# A nanobody against a Streptomyces peptidase inhibitor family I36 protein

Target, the I36 protein: MRSAYSWAVAAASIAATALTAAPAAPAESAARSFERCPAGHFCLFDGYDGSGLMASFRQGSPNLAGQSMDNRASSLAHNVPDTVWCVYEGRNYTGDYFRVYPGAAGPLSELDNAISSVRRGECSP

Starting nanobody: QLQLVESGGGLVQAGGSMRLSCAASGTIFRLLVGWHRQAPGKQRELVARILYGFTSYDDSVKGRFTISRDNTKNTVYLQMNSLKVEDTAVYYCAAAFSKDIAPRRPPYDYWGQGTQVTVSS

Predicted structure:
Amino acid sequence: MRSAYSWAVAAASIAATALTAAPAAPAESAARSFERCPAGHFCLFDGYDGSGLMASFRQGSPNLAGQSMDNRASSLAHNVPDTVWCVYEGRNYTGDYFRVYPGAAGPLSELDNAISSVRRGECSP
Amino acid sequence: QLQLVESGGGLVQAGGSMRLSCAASGTIFRLLVGWHRQAPGKQRELVARILYGFTSYDDSVKGRFTISRDNTKNTVYLQMNSLKVEDTAVYYCAAAFSKDIAPRRPPYDYWGQGTQVTVSS
């Protein structure tokens, strides 16, 4: 025990001097980043986990360049009760679209960097 | 016509782990996939679902089960950890093409044949 303890202490000191135990962003921190989307708002984030630049909307935007988010959104949060929102690949509510129901939060995945307009209400071309 | 084939079921002791696979006959890119289960004498219930990066889970499995997908293999997985006897059921994979993110009750157009999971105490 003493020899193993002494060597473990020395090895632990070497491992402890790995002060580069880099704190990768904790998973809990990533999950809680969507909570910064205010109640009554629809939010887009340029990080996959609700991190980075956030744009928040009460009604939407026909051109996300006005919020520095055109083709940059990597995640979303929908904190508007009882209302569908629509995300569009094109500006001015054009191109392919997806309906987003209240309470959705998460990464856009295959829609990453593809959204150019969003609006509150039913989706239509 | 999209086909779904489940695999990976079997007998496992309580506290154990198991991974189910749902192999699709085509791309799963825009595919909403749900894992469902039906215990004897009970109605089929949703366990977990995934569309793009959006996942949701039944409260009874949160923190224990993880749904994931691999688009290159057209396969959706259900990782089941900390299994309980109450998880014993036939597990079904179901899918639909969907433009709806996080719907409460999505219709599923395609169903697999199911795989039995039995958790022994």

The site centres on the target's strand from Tyr97 to Val100 and its strand from Ala104 to Pro107, with Leu76 nearby. Loops add Tyr101, Leu108, Ser109, Leu111 and the acidic Glu89, Asp96 and Glu110. Numbering runs sequentially along each chain, without an antibody scheme.

All structures and binding effects here are predictions, not experimental findings. Each design mutates the baseline, the best nanobody so far.

## CDR2 and the hydrophobic patch

The first design makes Tyr52→Leu in the binder's CDR2. The starting nanobody cannot be placed reliably on the target, so the tyrosine's partners are unknown. Computed binding goes up sharply, and Leu52 joins the baseline. It rests against the target's Phe98, Glu110 and Leu111, where a compact aliphatic side chain may fit better than an aromatic ring.

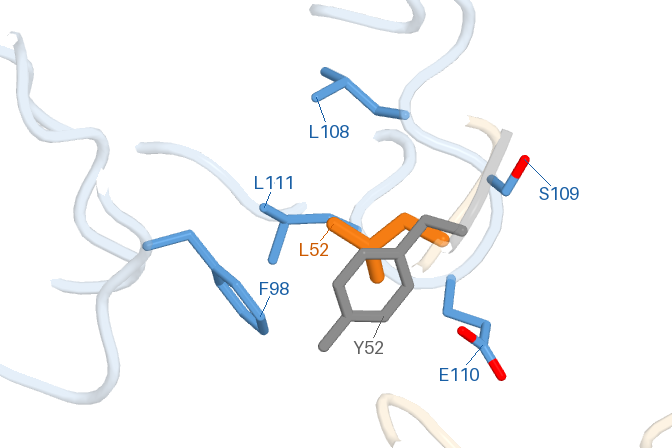
Tyr52→Leu, with the old side chain in gray, the new in orange, and target residues including Phe98, Glu110 and Leu111 in blue. Here and below, any dashes link polar atoms that lie close in one sampled model; the discussion ignores those that don't recur across predictions.

## CDR1, CDR3 and the acidic patch

Arg30→Trp replaces a CDR1 arginine that forms salt bridges with the target's Glu89 and Asp96, lies against Phe98 and Glu110, and hydrogen-bonds to Glu110. The predicted loss is large. No dependable binding mode remains, probably because a bulky, neutral indole cannot pair with the carboxylates.

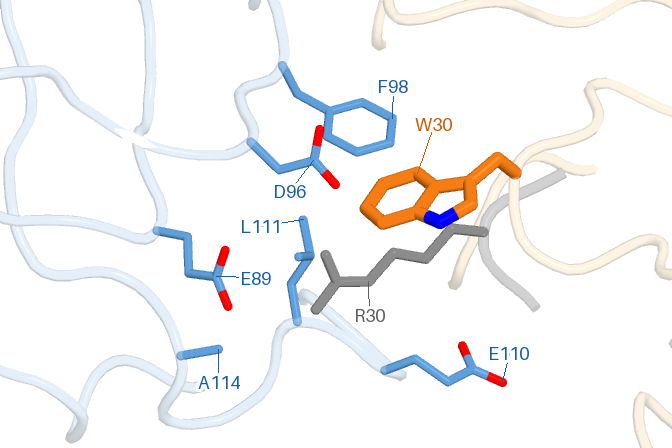
Arg30→Trp beside the target's Glu89, Asp96, Phe98 and Glu110.

Next, Arg30→Lys alters the same arginine, together with Lys99→Phe in CDR3. The binder's Lys99 pairs with the target's Asp96, touches Tyr97 and Phe98, and bonds backbone to backbone with Arg99. The combination is predicted to be very damaging. The nanobody's placement becomes uncertain; losing a positive charge near Asp96 could contribute, but neither mutation is isolated.

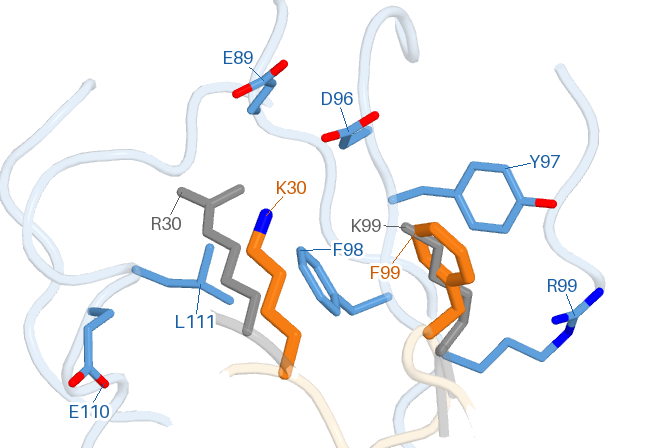
Arg30→Lys and Lys99→Phe with the target's Glu89, Asp96 to Arg99, and Glu110.

Tyr108→Phe removes a hydroxyl from a CDR3 residue with no persistent target contact. The result is a large predicted gain, and Phe108 is carried forward. It makes no lasting contact either, although the nanobody shifts on the target. Direct contacts do not explain this gain.

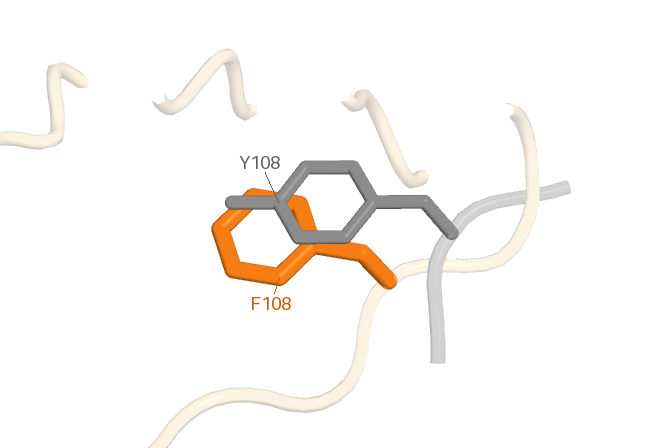
Tyr108→Phe in the binder, with no target residue near enough to draw.

Arg30→Lys now comes alone, replacing the arginine that bridges to the target's Glu89 and Asp96. It is predicted to be tolerated, and the baseline keeps arginine. Lysine preserves the salt bridges and packing, though the hydrogen bond to Glu110's backbone goes, as does that from binder Gly53 to target Ser109. A long cation seems sufficient. That casts suspicion on Lys99→Phe in the earlier pair, but the baseline has since changed.

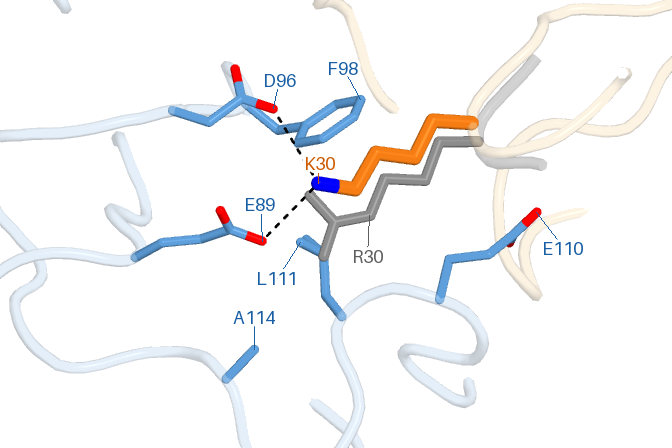
Arg30→Lys near the target's Glu89, Asp96, Phe98 and Glu110.

Arg30→Val trades the same salt-bridging side chain for a short, branched one. Computed binding goes down. Valine reaches only the target's Phe98, while the binder's Leu51 and Lys99 lose their packing against Phe98 and Tyr97, respectively. Hydrophobic contact apparently cannot replace charge and reach.

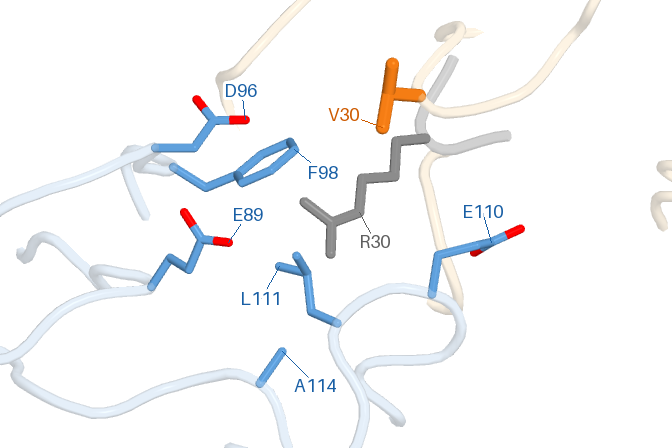
Arg30→Val with the target's Glu89, Asp96, Phe98 and Glu110.

## The rim and the surface around Phe98

Ile28→Trp and Pro103→Leu change a CDR1 residue that grazes the target's Glu110 and a CDR3 residue resting on Tyr101. Computed binding hardly moves, and neither is kept. Trp28 finds no stable partner, while Leu103 still meets Tyr101. The binder's Arg30 loses some contact with Glu110, and Leu51 leaves Phe98, at no evident net cost.

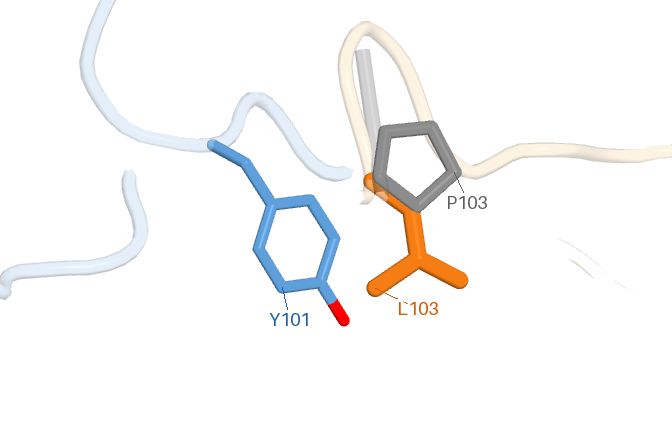
Pro103→Leu beside the target's Tyr101.

Leu52→Trp comes with Thr55→Ile, both in CDR2. The leucine lies on the target's Phe98, Glu110 and Leu111, and the threonine hydrogen-bonds to the backbone of Ala4. A large predicted loss follows. Trp52 exchanges Glu110 for Leu108, and Ile55 has no regular partner. Despite new packing elsewhere, the binder's Leu51 and Ile101 leave Phe98, and Gly53 loses its backbone bond to target Pro107. The indole may wedge the surfaces apart, though the mutations cannot be separated.

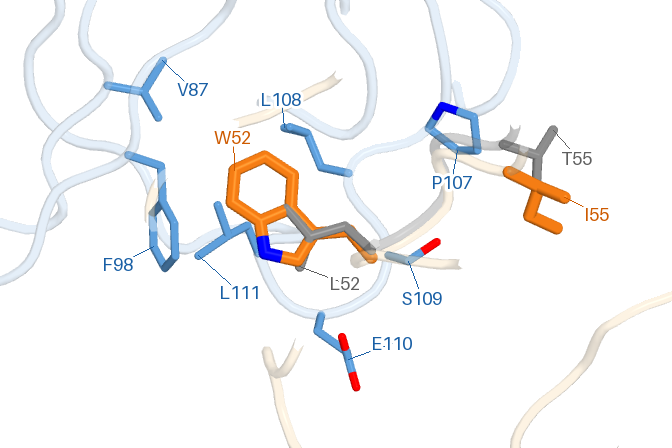
Leu52→Trp and Thr55→Ile with the target's Phe98 and Pro107 to Leu111.

Phe29→Ser removes a CDR1 ring that leans on the target's Glu110. The mutation is predicted to be neutral and is not adopted. Serine only brushes Glu110, suggesting that the ring's packing contributes little.

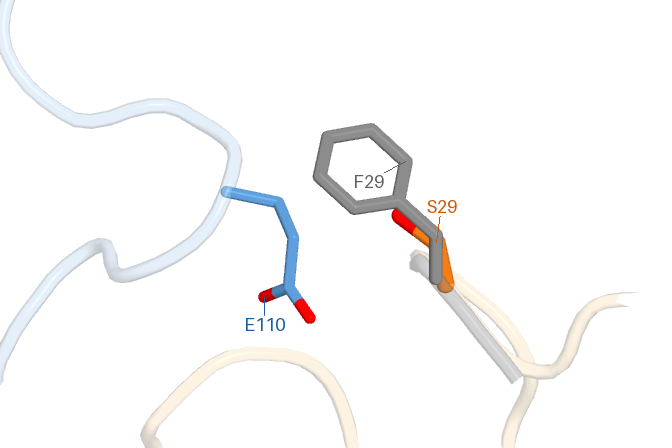
Phe29→Ser next to the target's Glu110.

Arg30→Tyr puts a phenol in place of the cation paired with the target's Glu89 and Asp96. Computed binding drops steeply. The nanobody shifts, Tyr30 holds no target residue, and CDR2 and CDR3 lose contacts too. As with tryptophan, a rigid neutral ring seems poorly suited to this acidic patch.

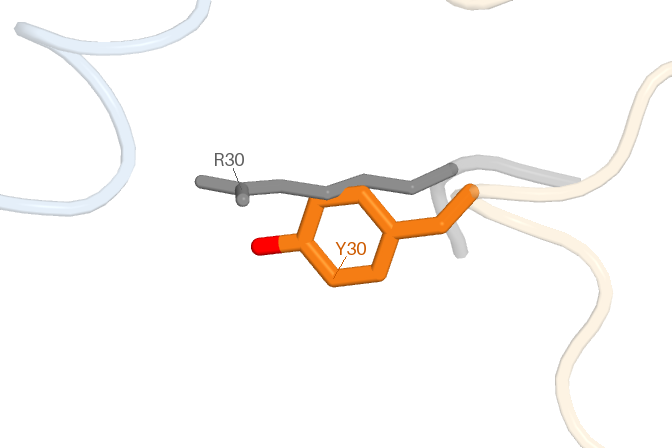
Arg30→Tyr, with the old binder laid onto the new pose and no target residue near enough to draw.

## Along CDR2

Leu52→Tyr with Tyr57→Leu changes the leucine on the target's Phe98, Glu110 and Leu111, and a tyrosine that skims Ser3. The pair is predicted to be strongly damaging. Tyr52 keeps leucine's partners and Leu57 has no steady one, but the binder's Leu51 and Ile101 come off Phe98, and Arg30 loses its bond to Glu110's backbone. A ring at 52 may crowd its neighbours away.

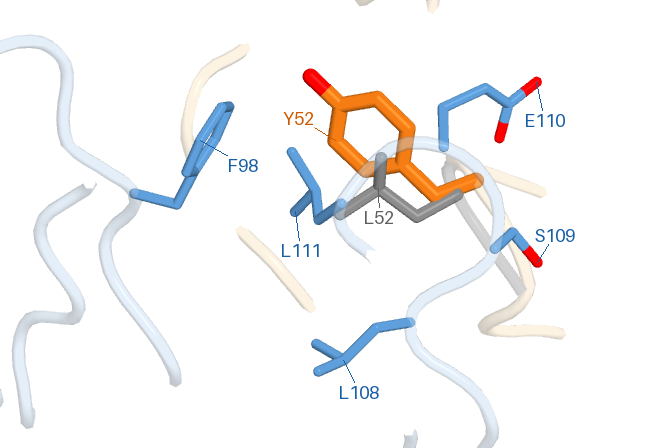
Leu52→Tyr among the target's Phe98, Glu110 and Leu111.

Leu51→Ile and Thr55→Phe alter the residues touching the target's Phe98 and the backbone of Ala4, respectively. Computed binding is about level, so the baseline stands. Ile51 still covers Phe98, and binder Phe54 gains target Ala104, while the Ala4 bond and Gly53's bond to Ser109 disappear. The threonine thus looks dispensable, which points toward Trp52 as the earlier problem.

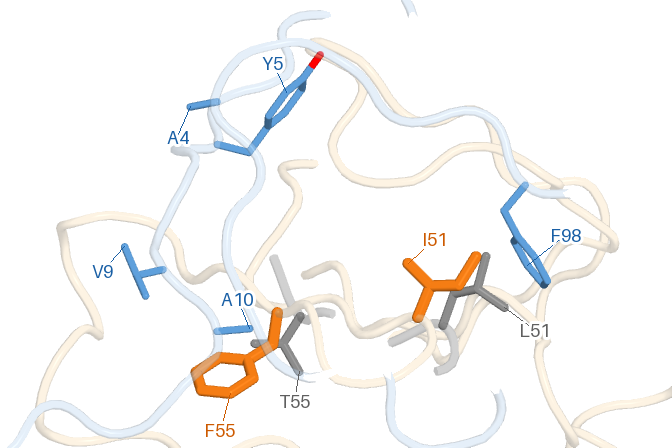
Leu51→Ile and Thr55→Phe with target residues including Ala4, Tyr5 and Phe98.

Gly53→Val adds a side chain where the binder's backbone hydrogen-bonds to the target's Pro107 and Ser109. The predicted loss is severe, and the complex has no reliable arrangement. Glycine probably allows a close approach or a backbone conformation that valine cannot.

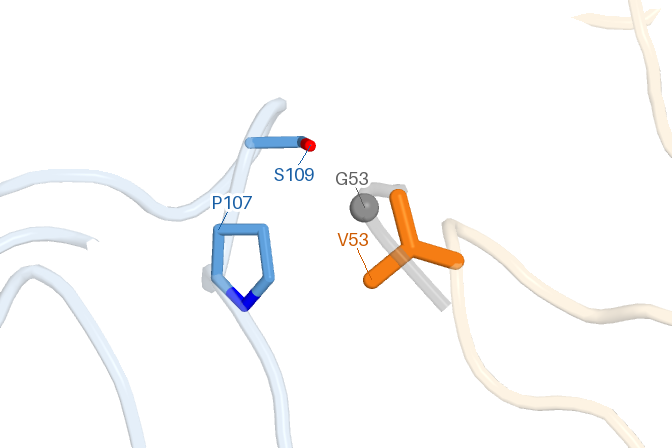
Gly53→Val beside the target's Pro107 and Ser109.

Leu52→Tyr returns with Tyr57→Trp, again replacing the leucine on the hydrophobic patch and the tyrosine near target Ser3. Computed binding falls far. Tyr52 retains the patch, Trp57 makes no lasting contact, and the binder's Arg30, Leu51 and Ile101 lose the same contacts as with Leu57. The shared Tyr52 is the likelier cause, consistent with the first design.

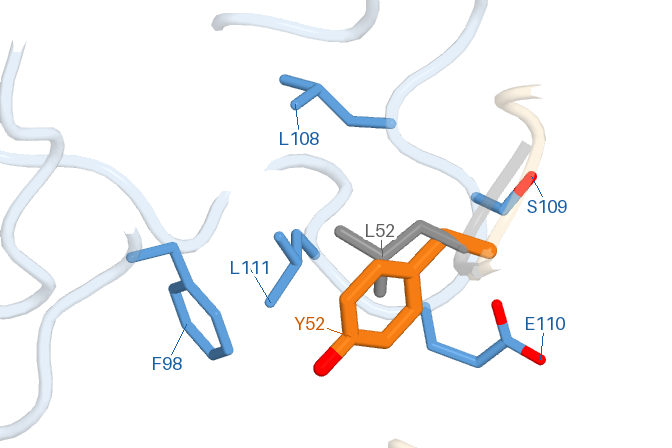
Leu52→Tyr with the target's Phe98 and Leu108 to Leu111.

## CDR3 along the target strand

Asp100→Asn and Arg104→Pro both lie in CDR3. The aspartate forms a salt bridge with the target's Arg99 and touches Tyr101, while the binder's Arg104 has no consistent partner. The pair is predicted to be advantageous, and both enter the baseline. Asn100 gives up the salt bridge but packs against Arg99 and Tyr101, Pro104 reaches Tyr101, and binder Phe54 gains Ala104. Proline may also stiffen the loop, though neither mutation can take sole credit.

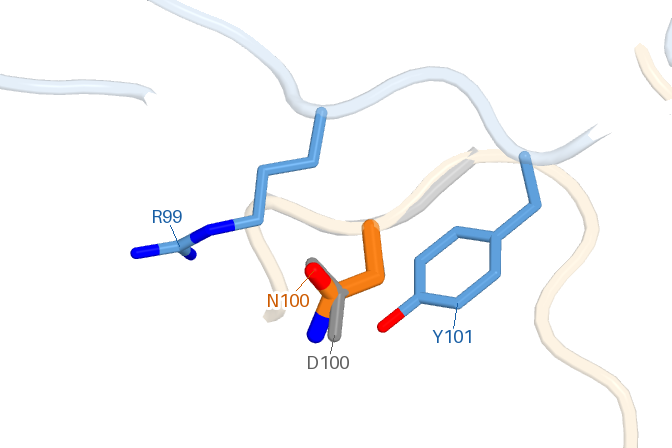
Asp100→Asn with the target's Arg99 and Tyr101.

Ile101→Glu changes a binder residue that sits on the target's Phe98 and Val100 and pairs its backbone with Arg99 and Tyr101. Computed binding goes down heavily. No convincing placement survives, probably because burying a carboxylate on this nonpolar surface is costly and unsettles the backbone pairing.

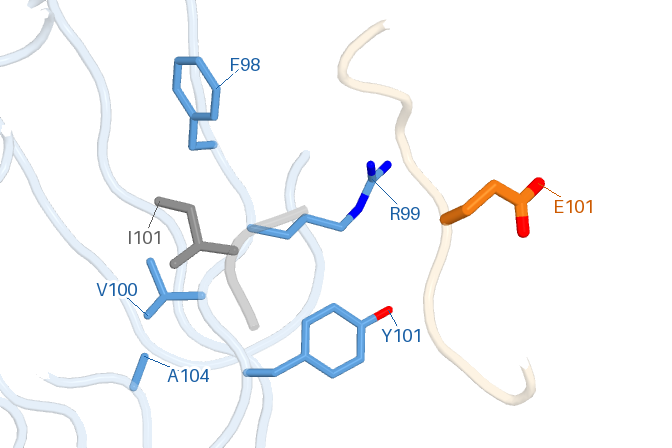
Ile101→Glu laid onto the earlier design's pose, with the target's Phe98 to Tyr101 and Ala104.

## The whole interface

The best design carries Tyr52→Leu, Asp100→Asn, Arg104→Pro and Tyr108→Phe. Its predicted binding is far better than the start's, and its interface is confidently modelled.

Final nanobody: QLQLVESGGGLVQAGGSMRLSCAASGTIFRLLVGWHRQAPGKQRELVARILLGFTSYDDSVKGRFTISRDNTKNTVYLQMNSLKVEDTAVYYCAAAFSKNIAPPRPPFDYWGQGTQVTVSS

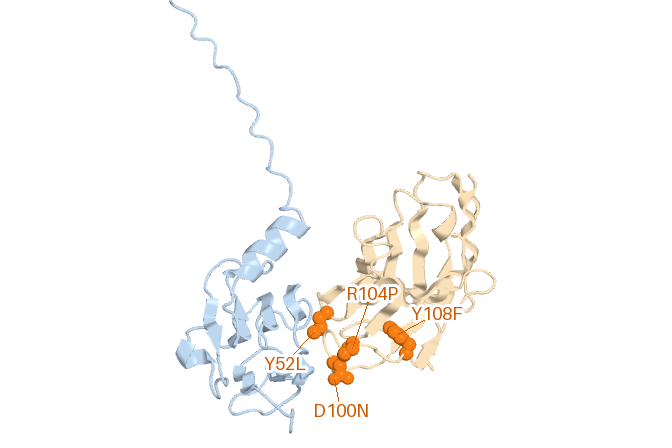
The final complex, with the target pale blue, the binder pale orange and the side chains that differ from the start as orange spheres.

The predictions favor aliphatic side chains around the target's Phe98: leucine at binder position 52, isoleucine at 101, and leucine or isoleucine at 51. They favor arginine or lysine at 30, facing Glu89 and Asp96, probably lysine at 99, and glycine at 53 against Pro107. In CDR3 they prefer Asn100 and Pro104 together, and Phe108 for reasons that remain unclear.

The binder's Phe54 also covers the target's Leu76 and Ala104 to Leu108, and framework Arg69 and Asn71 engage Glu110, though none of these was varied. Binder positions 28, 29, 55 and 103 appear more forgiving. The changes to avoid, on these predictions, are neutral residues at 30, aromatic rings at 52, added bulk at 53 and negative charge at 101.